Substitutions in an antibody Fv against a HicA family toxin

Target, a type II toxin-antitoxin system HicA family toxin from Hymenobacter: MSQRQKFLAQLLAARNASTLSFLTLCSLLRAMGFAERVRGSHHIYTKEGVEEIINLQPAPGGTVKPYQAKQVREILIRYQLTDHGQDDPES

Starting Fv: VH: EVQLVESGGGLVQPGGSLRLSCAASGFTLGLNMIHWVRQAPGKGLEWVASIFAIVDSTSYADSVKGRFTISADTSKNTAYLQMNSLRAEDTAVYYCARIRILSFRYWGQGTLVTVSS VL: DIQMTQSPSSLSASVGDRVTITCRASQSISSLLAWYQQKPGKAPKLLIYSASYLQSGVPSRFSGSRSGTDFTLTISSLQPEDFATYYCQQFYSSTATFGQGTKVEIK

The two are predicted to dock like this:
Amino acid sequence: MSQRQKFLAQLLAARNASTLSFLTLCSLLRAMGFAERVRGSHHIYTKEGVEEIINLQPAPGGTVKPYQAKQVREILIRYQLTDHGQDDPES
Amino acid sequence: EVQLVESGGGLVQPGGSLRLSCAASGFTLGLNMIHWVRQAPGKGLEWVASIFAIVDSTSYADSVKGRFTISADTSKNTAYLQMNSLRAEDTAVYYCARIRILSFRYWGQGTLVTVSS
Amino acid sequence: DIQMTQSPSSLSASVGDRVTITCRASQSISSLLAWYQQKPGKAPKLLIYSASYLQSGVPSRFSGSRSGTDFTLTISSLQPEDFATYYCQQFYSSTATFGQGTKVEIK
Repeated sequence: MSQRQKFLAQLLAARNASTLSFLTLCSLLRAMGFAERVRGSHHIYTKEGVEEIINLQPAPGGTVKPYQAKQVREILIRYQLTDHGQDDPES
Repeated sequence: EVQLVESGGGLVQPGGSLRLSCAASGFTLGLNMIHWVRQAPGKGLEWVASIFAIVDSTSYADSVKGRFTISADTSKNTAYLQMNSLRAEDTAVYYCARIRILSFRYWGQGTLVTVSS
Repeated sequence: DIQMTQSPSSLSASVGDRVTITCRASQSISSLLAWYQQKPGKAPKLLIYSASYLQSGVPSRFSGSRSGTDFTLTISSLQPEDFATYYCQQFYSSTATFGQGTKVEIK
């Protein structure tokens, strides 16, 4: 598994996300095709076909806030966005 | 390239058993929800079962609960459908499919199961 | 389970016709509906996801829309390759369900 796939597996399997890197999660969401908009400390993510908007802020130490990691996990599971965005090759 | 290849279909008598395989390539099966969808001859599509191995989750249609078991071997990147107590109404082409954004984006070619005396 | 009632069951049309197919959900499913095309002997092909988003590689003559629990697939100008069976599908709940299908035939 790639480092990105290992991070995704950790996110999907994790019951507590207090050790997850904020910047790595942001990179994962971009790789999954989420559009990023940065407003102050807020990183806002949207994607066609996904009704929810993901709004992240780093916790102290550059980690993901546990509440936000849980929200991201639930959205990725619900929409089955459970690998990075390499699975849409039609262009 | 994402591919799903079903195998194991054939002719079986009512009350018999069959095991279908879905070999995945181009993605990590254990990180994705894998589904079986069937289609009886001349009929519509029917969702049958799903597995999401990383979160240890399975689901079944009511029509197959207690008779069918979905499983995965992540080391072989393969999903399975164990079909027991087969009935004539289980006769169908069985597709393995992968969902993306709540839609079946990737499908295998299908494998035919015929339940007949 | 969420039932998907699709209409019509079949239709006959000519090349160039505007074709509409509807699907009604038995309860709210938000916009979480997909449309598929299937030709004989082939696996289904995804056309539309999330009610209105065109899957990459699908011709722009296909479109989808939602009004409450009513969903519509429209083919603006029917082409010879569009004669097929069409299905709607939801996965709002923990189980996926399909409409019964609409066969589009040459007149």

The site spans a helical face around Q5, A9 and L12, a loop from K47 to E51, and the stretch from I77 to E90, which ends in an acidic tail. Binder residues are marked VH or VL and numbered sequentially along each chain; unmarked residues are the target's. All structures and outcomes are computed by a prediction model, and real binding may differ.

1. What does VL Y49→H do to the starting design, the first lead? This framework tyrosine rests against G49. The mutant is inferior by the score. Histidine finds no stable partner, and VH I101 also leaves G49, suggesting that the larger ring supports this loop contact in the starting design.

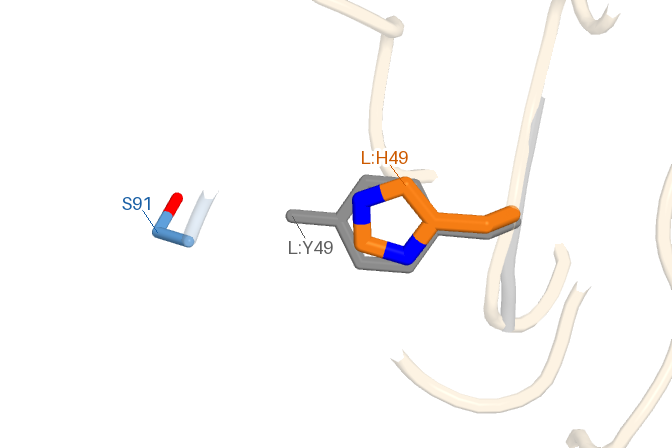
VL Y49→H near target S91, with the old binder overlaid on the new pose; in close-ups the old side chain is gray, the new one orange and target residues blue. Dashes in these pictures mark polar contacts in a single prediction; the text follows the consensus of the predictions, so the two can differ.

2. How does VH F27→H + VH I101→Y + VL Y49→S + VL S50→I fare? VH F27 grazes D83, and the other three touch G49; VH I101 also meets L81 and the Y79 backbone. Predicted affinity decreases. The Fv shifts, and of the new residues only VL I50 holds a contact, with E48. Lost packing may be responsible, but no substitution is isolated.

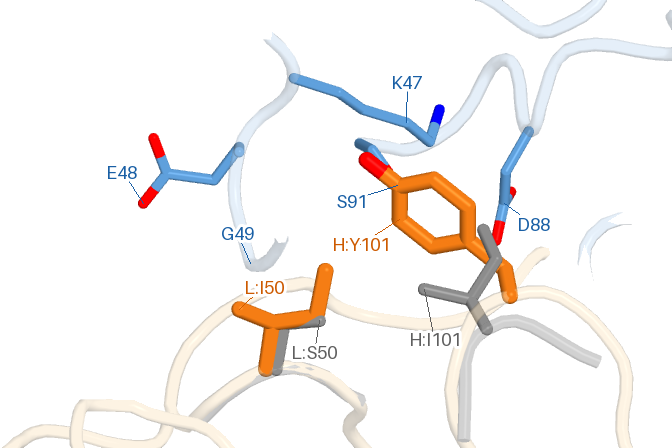
VH I101→Y and VL S50→I with K47, E48, G49, D88 and S91, the old binder overlaid on the new pose.

3. What follows from VL Y53→K? The CDR-L2 tyrosine lies against E48 and G49. The predicted effect is negative. Lysine forms a salt bridge with E48 but gives up G49, so an exposed charge pair seems a poor trade for a ring covering the loop.

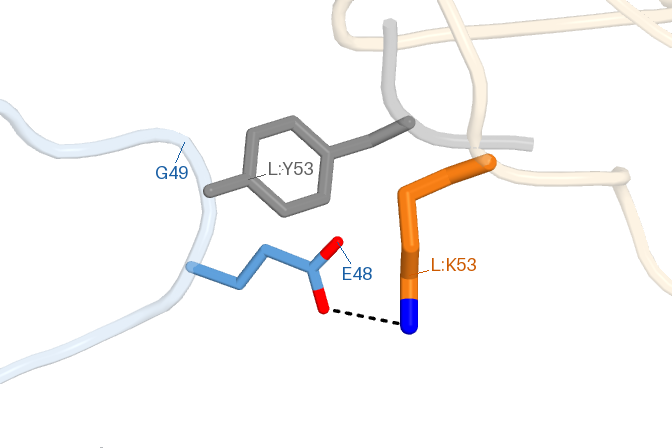
VL Y53→K beside E48 and G49.

4. And VL Y49→K, again replacing the ring against G49? This mutant is inferior to the current lead by the score. Lysine makes no lasting contact, despite the acidic residues nearby, and VL S50 stops resting on G49. Local packing probably suffers.

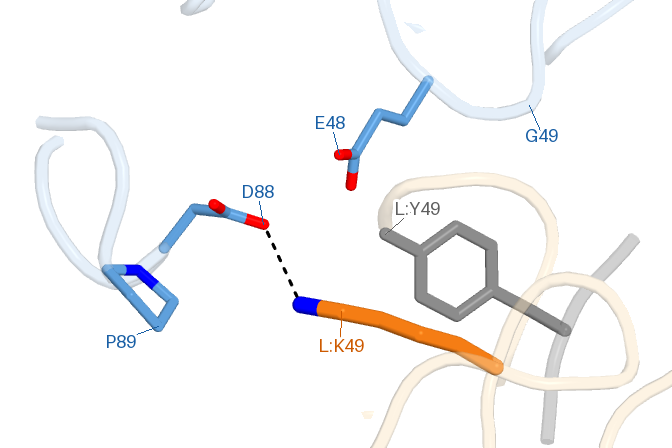
VL Y49→K with E48, G49, D88 and P89.

5. What happens with VH L31→N? This CDR-H1 leucine sits against Q5 and A9, while its backbone hydrogen-bonds to T82. Predicted affinity decreases sharply. The model cannot place the Fv reliably, so new contacts cannot be read. A polar amide is plausibly a poor match for this helical patch.

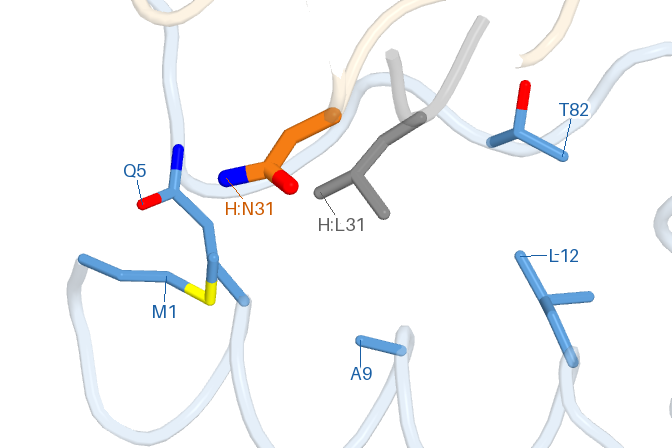
VH L31→N with M1, Q5, A9, L12 and T82.

6. How does VL Q55→L compare? The CDR-L2 glutamine hydrogen-bonds to E90. The predicted effect is negative. Leucine only brushes E90 and cannot donate a hydrogen bond to its carboxylate, which may explain the loss.

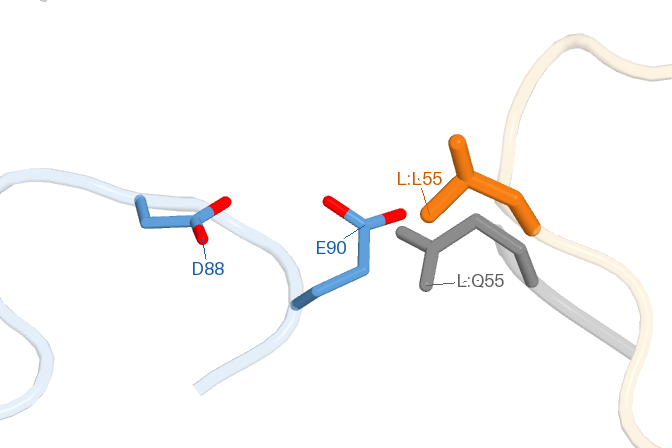
VL Q55→L near D88 and E90.

7. What comes of VH M33→S + VH R98→Y + VH R100→N + VL Y53→H? VH M33 touches Q80, and VL Y53 covers E48 and G49. Both CDR-H3 arginines pair with D87; VH R98 also binds D83, while VH R100 lies by L81 and K47. Predicted affinity is about unchanged, and the current lead stays. In a shifted pose, VH S33 hydrogen-bonds to Q80, VH Y98 and VH N100 to D83, and VL H53 to E48. VH I101 loses its contacts, so gains and losses may cancel.

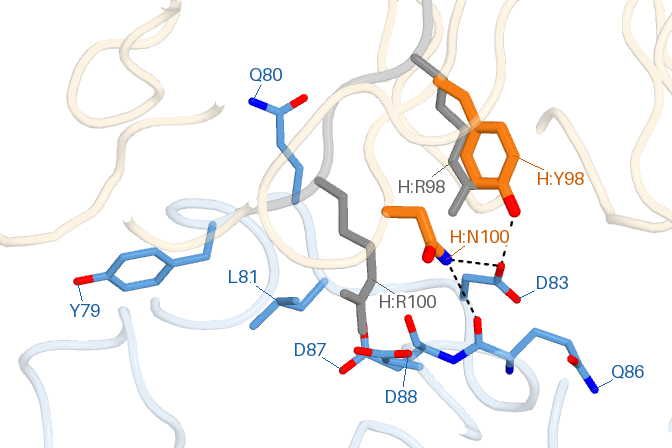
VH R100→N and VH R98→Y with Y79, Q80, L81, D83, Q86, D87 and D88.

8. What about VH L31→Y, at the leucine facing Q5 and A9? By the score, the mutant is inferior. Tyrosine keeps the backbone bond to T82 but leaves the helix for H84. Together with the asparagine result, this suggests the patch suits a compact aliphatic side chain.

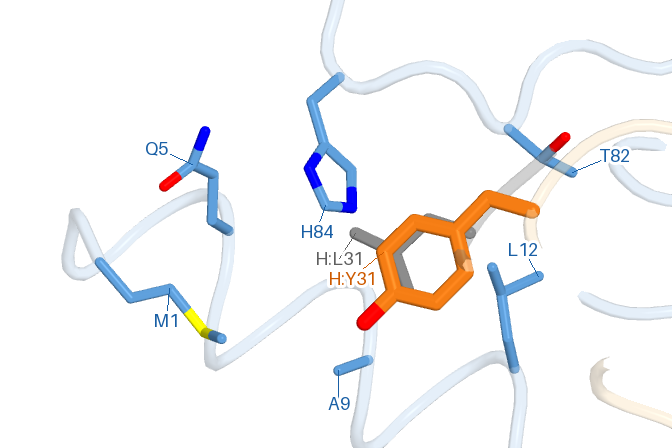
VH L31→Y with M1, Q5, A9, L12, T82 and H84.

9. Does VH G26→D matter? This CDR-H1 glycine has no regular partner on the target. The predicted effect is neutral, and the substitution is not kept. Aspartate also stays clear of the target, which probably explains the indifference.

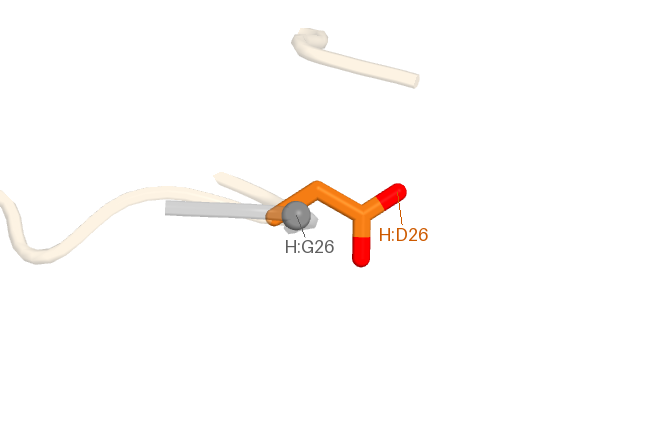
VH G26→D, with no target residue close enough to draw.

10. What does the charge reversal VH R105→D bring? The CDR-H3 arginine forms a salt bridge with E90. Predicted affinity hardly moves, so the current lead stands. Aspartate makes no persistent contact, implying that this bridge to the tail contributes little.

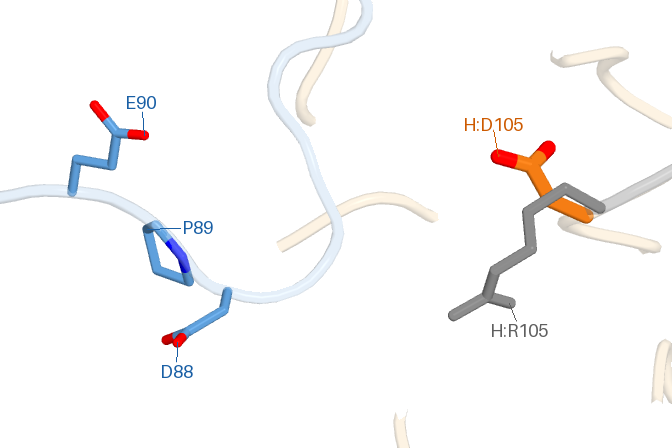
VH R105→D near D88, P89 and E90.

11. How does VH R100→N perform alone? The arginine touches L81 and pairs with D87, but sits close to the positive K47. Predicted affinity increases, and this mutant becomes the current lead. Asparagine lightly touches Y79, Q80, L81 and D83, while VH H35 gains a hydrogen bond to Q80 and VH I101 reaches K47. Relief of charge repulsion likely outweighs the lost bridge, a benefit the companion substitutions in mutant 7 may have masked.

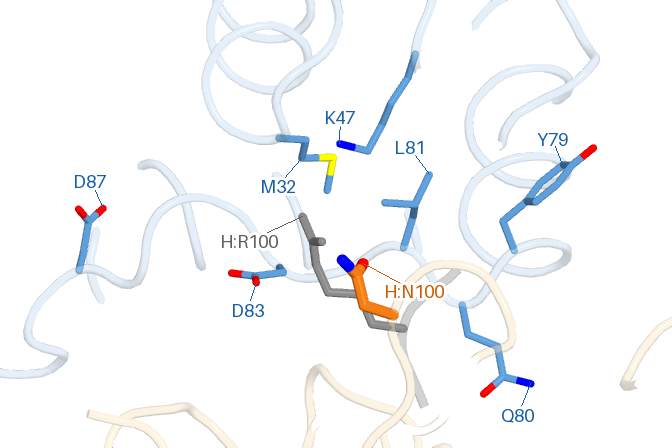
VH R100→N with M32, K47, Y79, Q80, L81, D83 and D87.

12. Where does VH L31→W + VH R98→W + VL S30→N + VL F91→W lead? In order, the old residues contact Q5, A9 and T82; pair with D83; hydrogen-bond to E51; and graze R78 and Q80. The predicted effect is strongly negative. No dependable pose emerges. Three tryptophans may crowd the interface, and VH position 31 is already known to be sensitive, but the cause cannot be assigned.

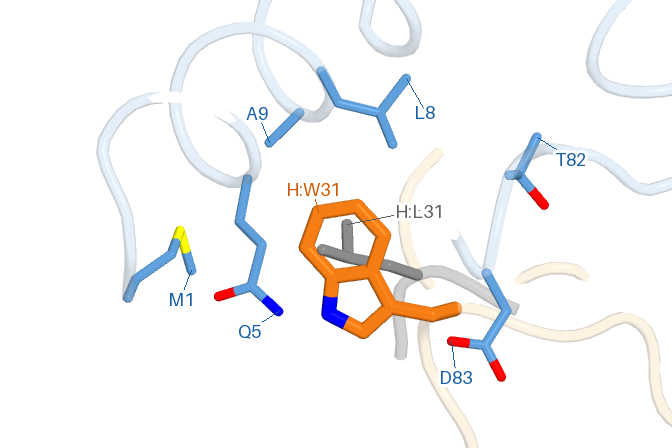
VH L31→W with M1, Q5, L8, A9, T82 and D83.

13. What does VL Y49→H do alongside VH N100? In this lead the tyrosine only skims E48. The mutant is superior by the score and takes over as the current lead. Histidine again has no stable partner, but VH N100 now hydrogen-bonds to the T82 and D83 backbones. The gain looks indirect, and the contrast with mutant 1 suggests that the tyrosine is dispensable once it no longer rests on G49.

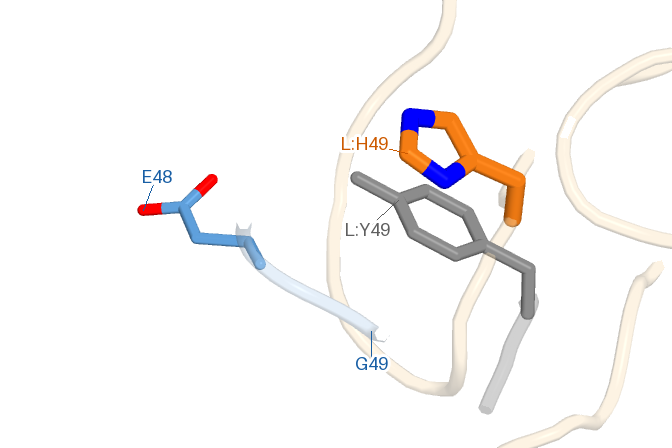
VL Y49→H near E48 and G49.

14. What results from VH I101→V? This CDR-H3 isoleucine touches G49 and L81, with backbone hydrogen bonds to Y79 and Q80. Predicted affinity decreases. Valine keeps all but the Q80 bond, while VH N100 loses its bonds to T82 and D83. Isoleucine's extra carbon may help seat the loop.

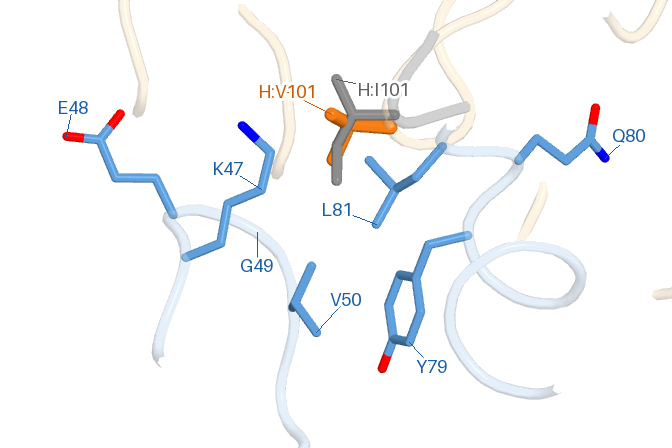
VH I101→V with K47, E48, G49, V50, Y79, Q80 and L81.

15. How does VH T28→V + VH M33→S + VH F52→W + VH I54→V turn out? VH T28 touches M1 and hydrogen-bonds to Q5, and VH M33 meets Q80. In CDR-H2, VH F52 contacts L12 and T82, and VH I54 contacts A9 and L12. The predicted effect is positive, and all four enter the current lead. VH W52 spans L12, I77 and Q80, VH S33 hydrogen-bonds to Q80, and the valines retain the nonpolar contacts. Broader hydrophobic cover and the new bond may outweigh lost contacts with Q5 and D83, though the credit cannot be divided.

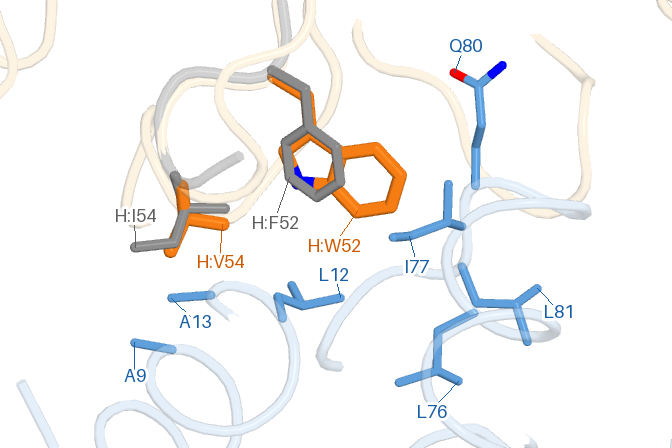
VH F52→W and VH I54→V with A9, L12, A13, L76, I77, Q80 and L81.

16. What changes with VL S30→G? The CDR-L1 serine now only grazes E51. The two designs are level by the score, and serine stays. Glycine loses that faint contact, which apparently matters little.

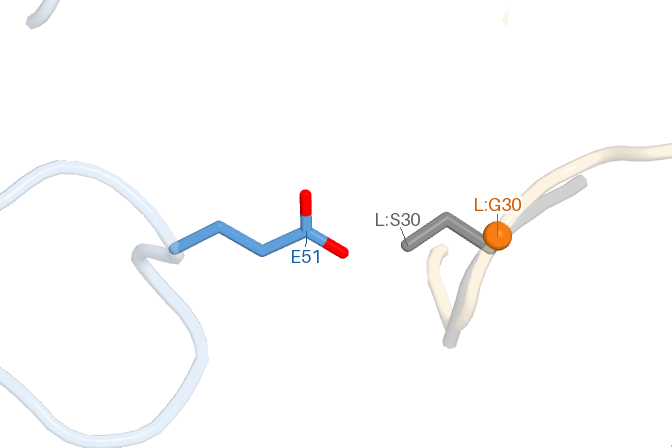
VL S30→G near E51.

The best design is mutant 15, far superior to the start by the score and with a confidently predicted interface. It carries VH T28→V + VH M33→S + VH F52→W + VH I54→V + VH R100→N + VL Y49→H.

Final Fv: VH: EVQLVESGGGLVQPGGSLRLSCAASGFVLGLNSIHWVRQAPGKGLEWVASIWAVVDSTSYADSVKGRFTISADTSKNTAYLQMNSLRAEDTAVYYCARINILSFRYWGQGTLVTVSS VL: DIQMTQSPSSLSASVGDRVTITCRASQSISSLLAWYQQKPGKAPKLLIHSASYLQSGVPSRFSGSRSGTDFTLTISSLQPEDFATYYCQQFYSSTATFGQGTKVEIK

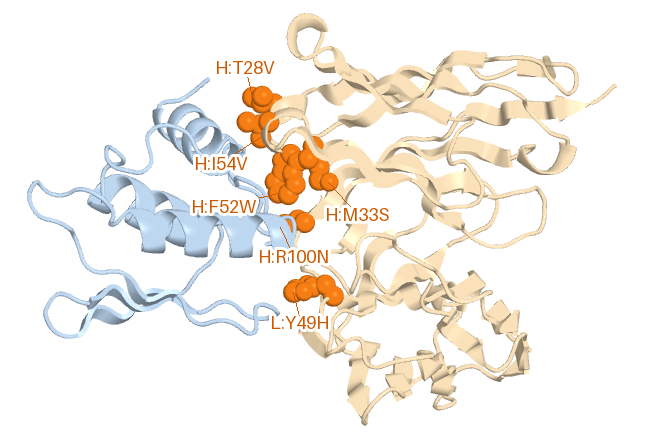
The final complex, with the target pale blue, the binder pale orange and side chains that differ from the start as orange spheres.

The predictions favor nonpolar cover over A9, L12 and I77: leucine at VH 31, with tryptophan at VH 52 and valines at VH 54 and 55 in the best design. There, Q80 receives hydrogen bonds from VH S33 and VH H35. In CDR-H3, they favor neutral asparagine at VH 100 and isoleucine at VH 101, which covers G49 and L81 while its backbone pairs with Y79. On VL, tyrosine at 53 suits E48 and G49, glutamine is preferred to leucine at 55, and histidine at 49 helps only in the VH N100 background.

They disfavor asparagine or a bulky ring at VH 31, a shorter side chain at VH 101, and a positive charge at VH 100 beside K47. Although the site is rich in acidic residues, lysine at VL 49 or 53 lowers predicted affinity, so close packing and neutral hydrogen bonds look more useful here than added charge.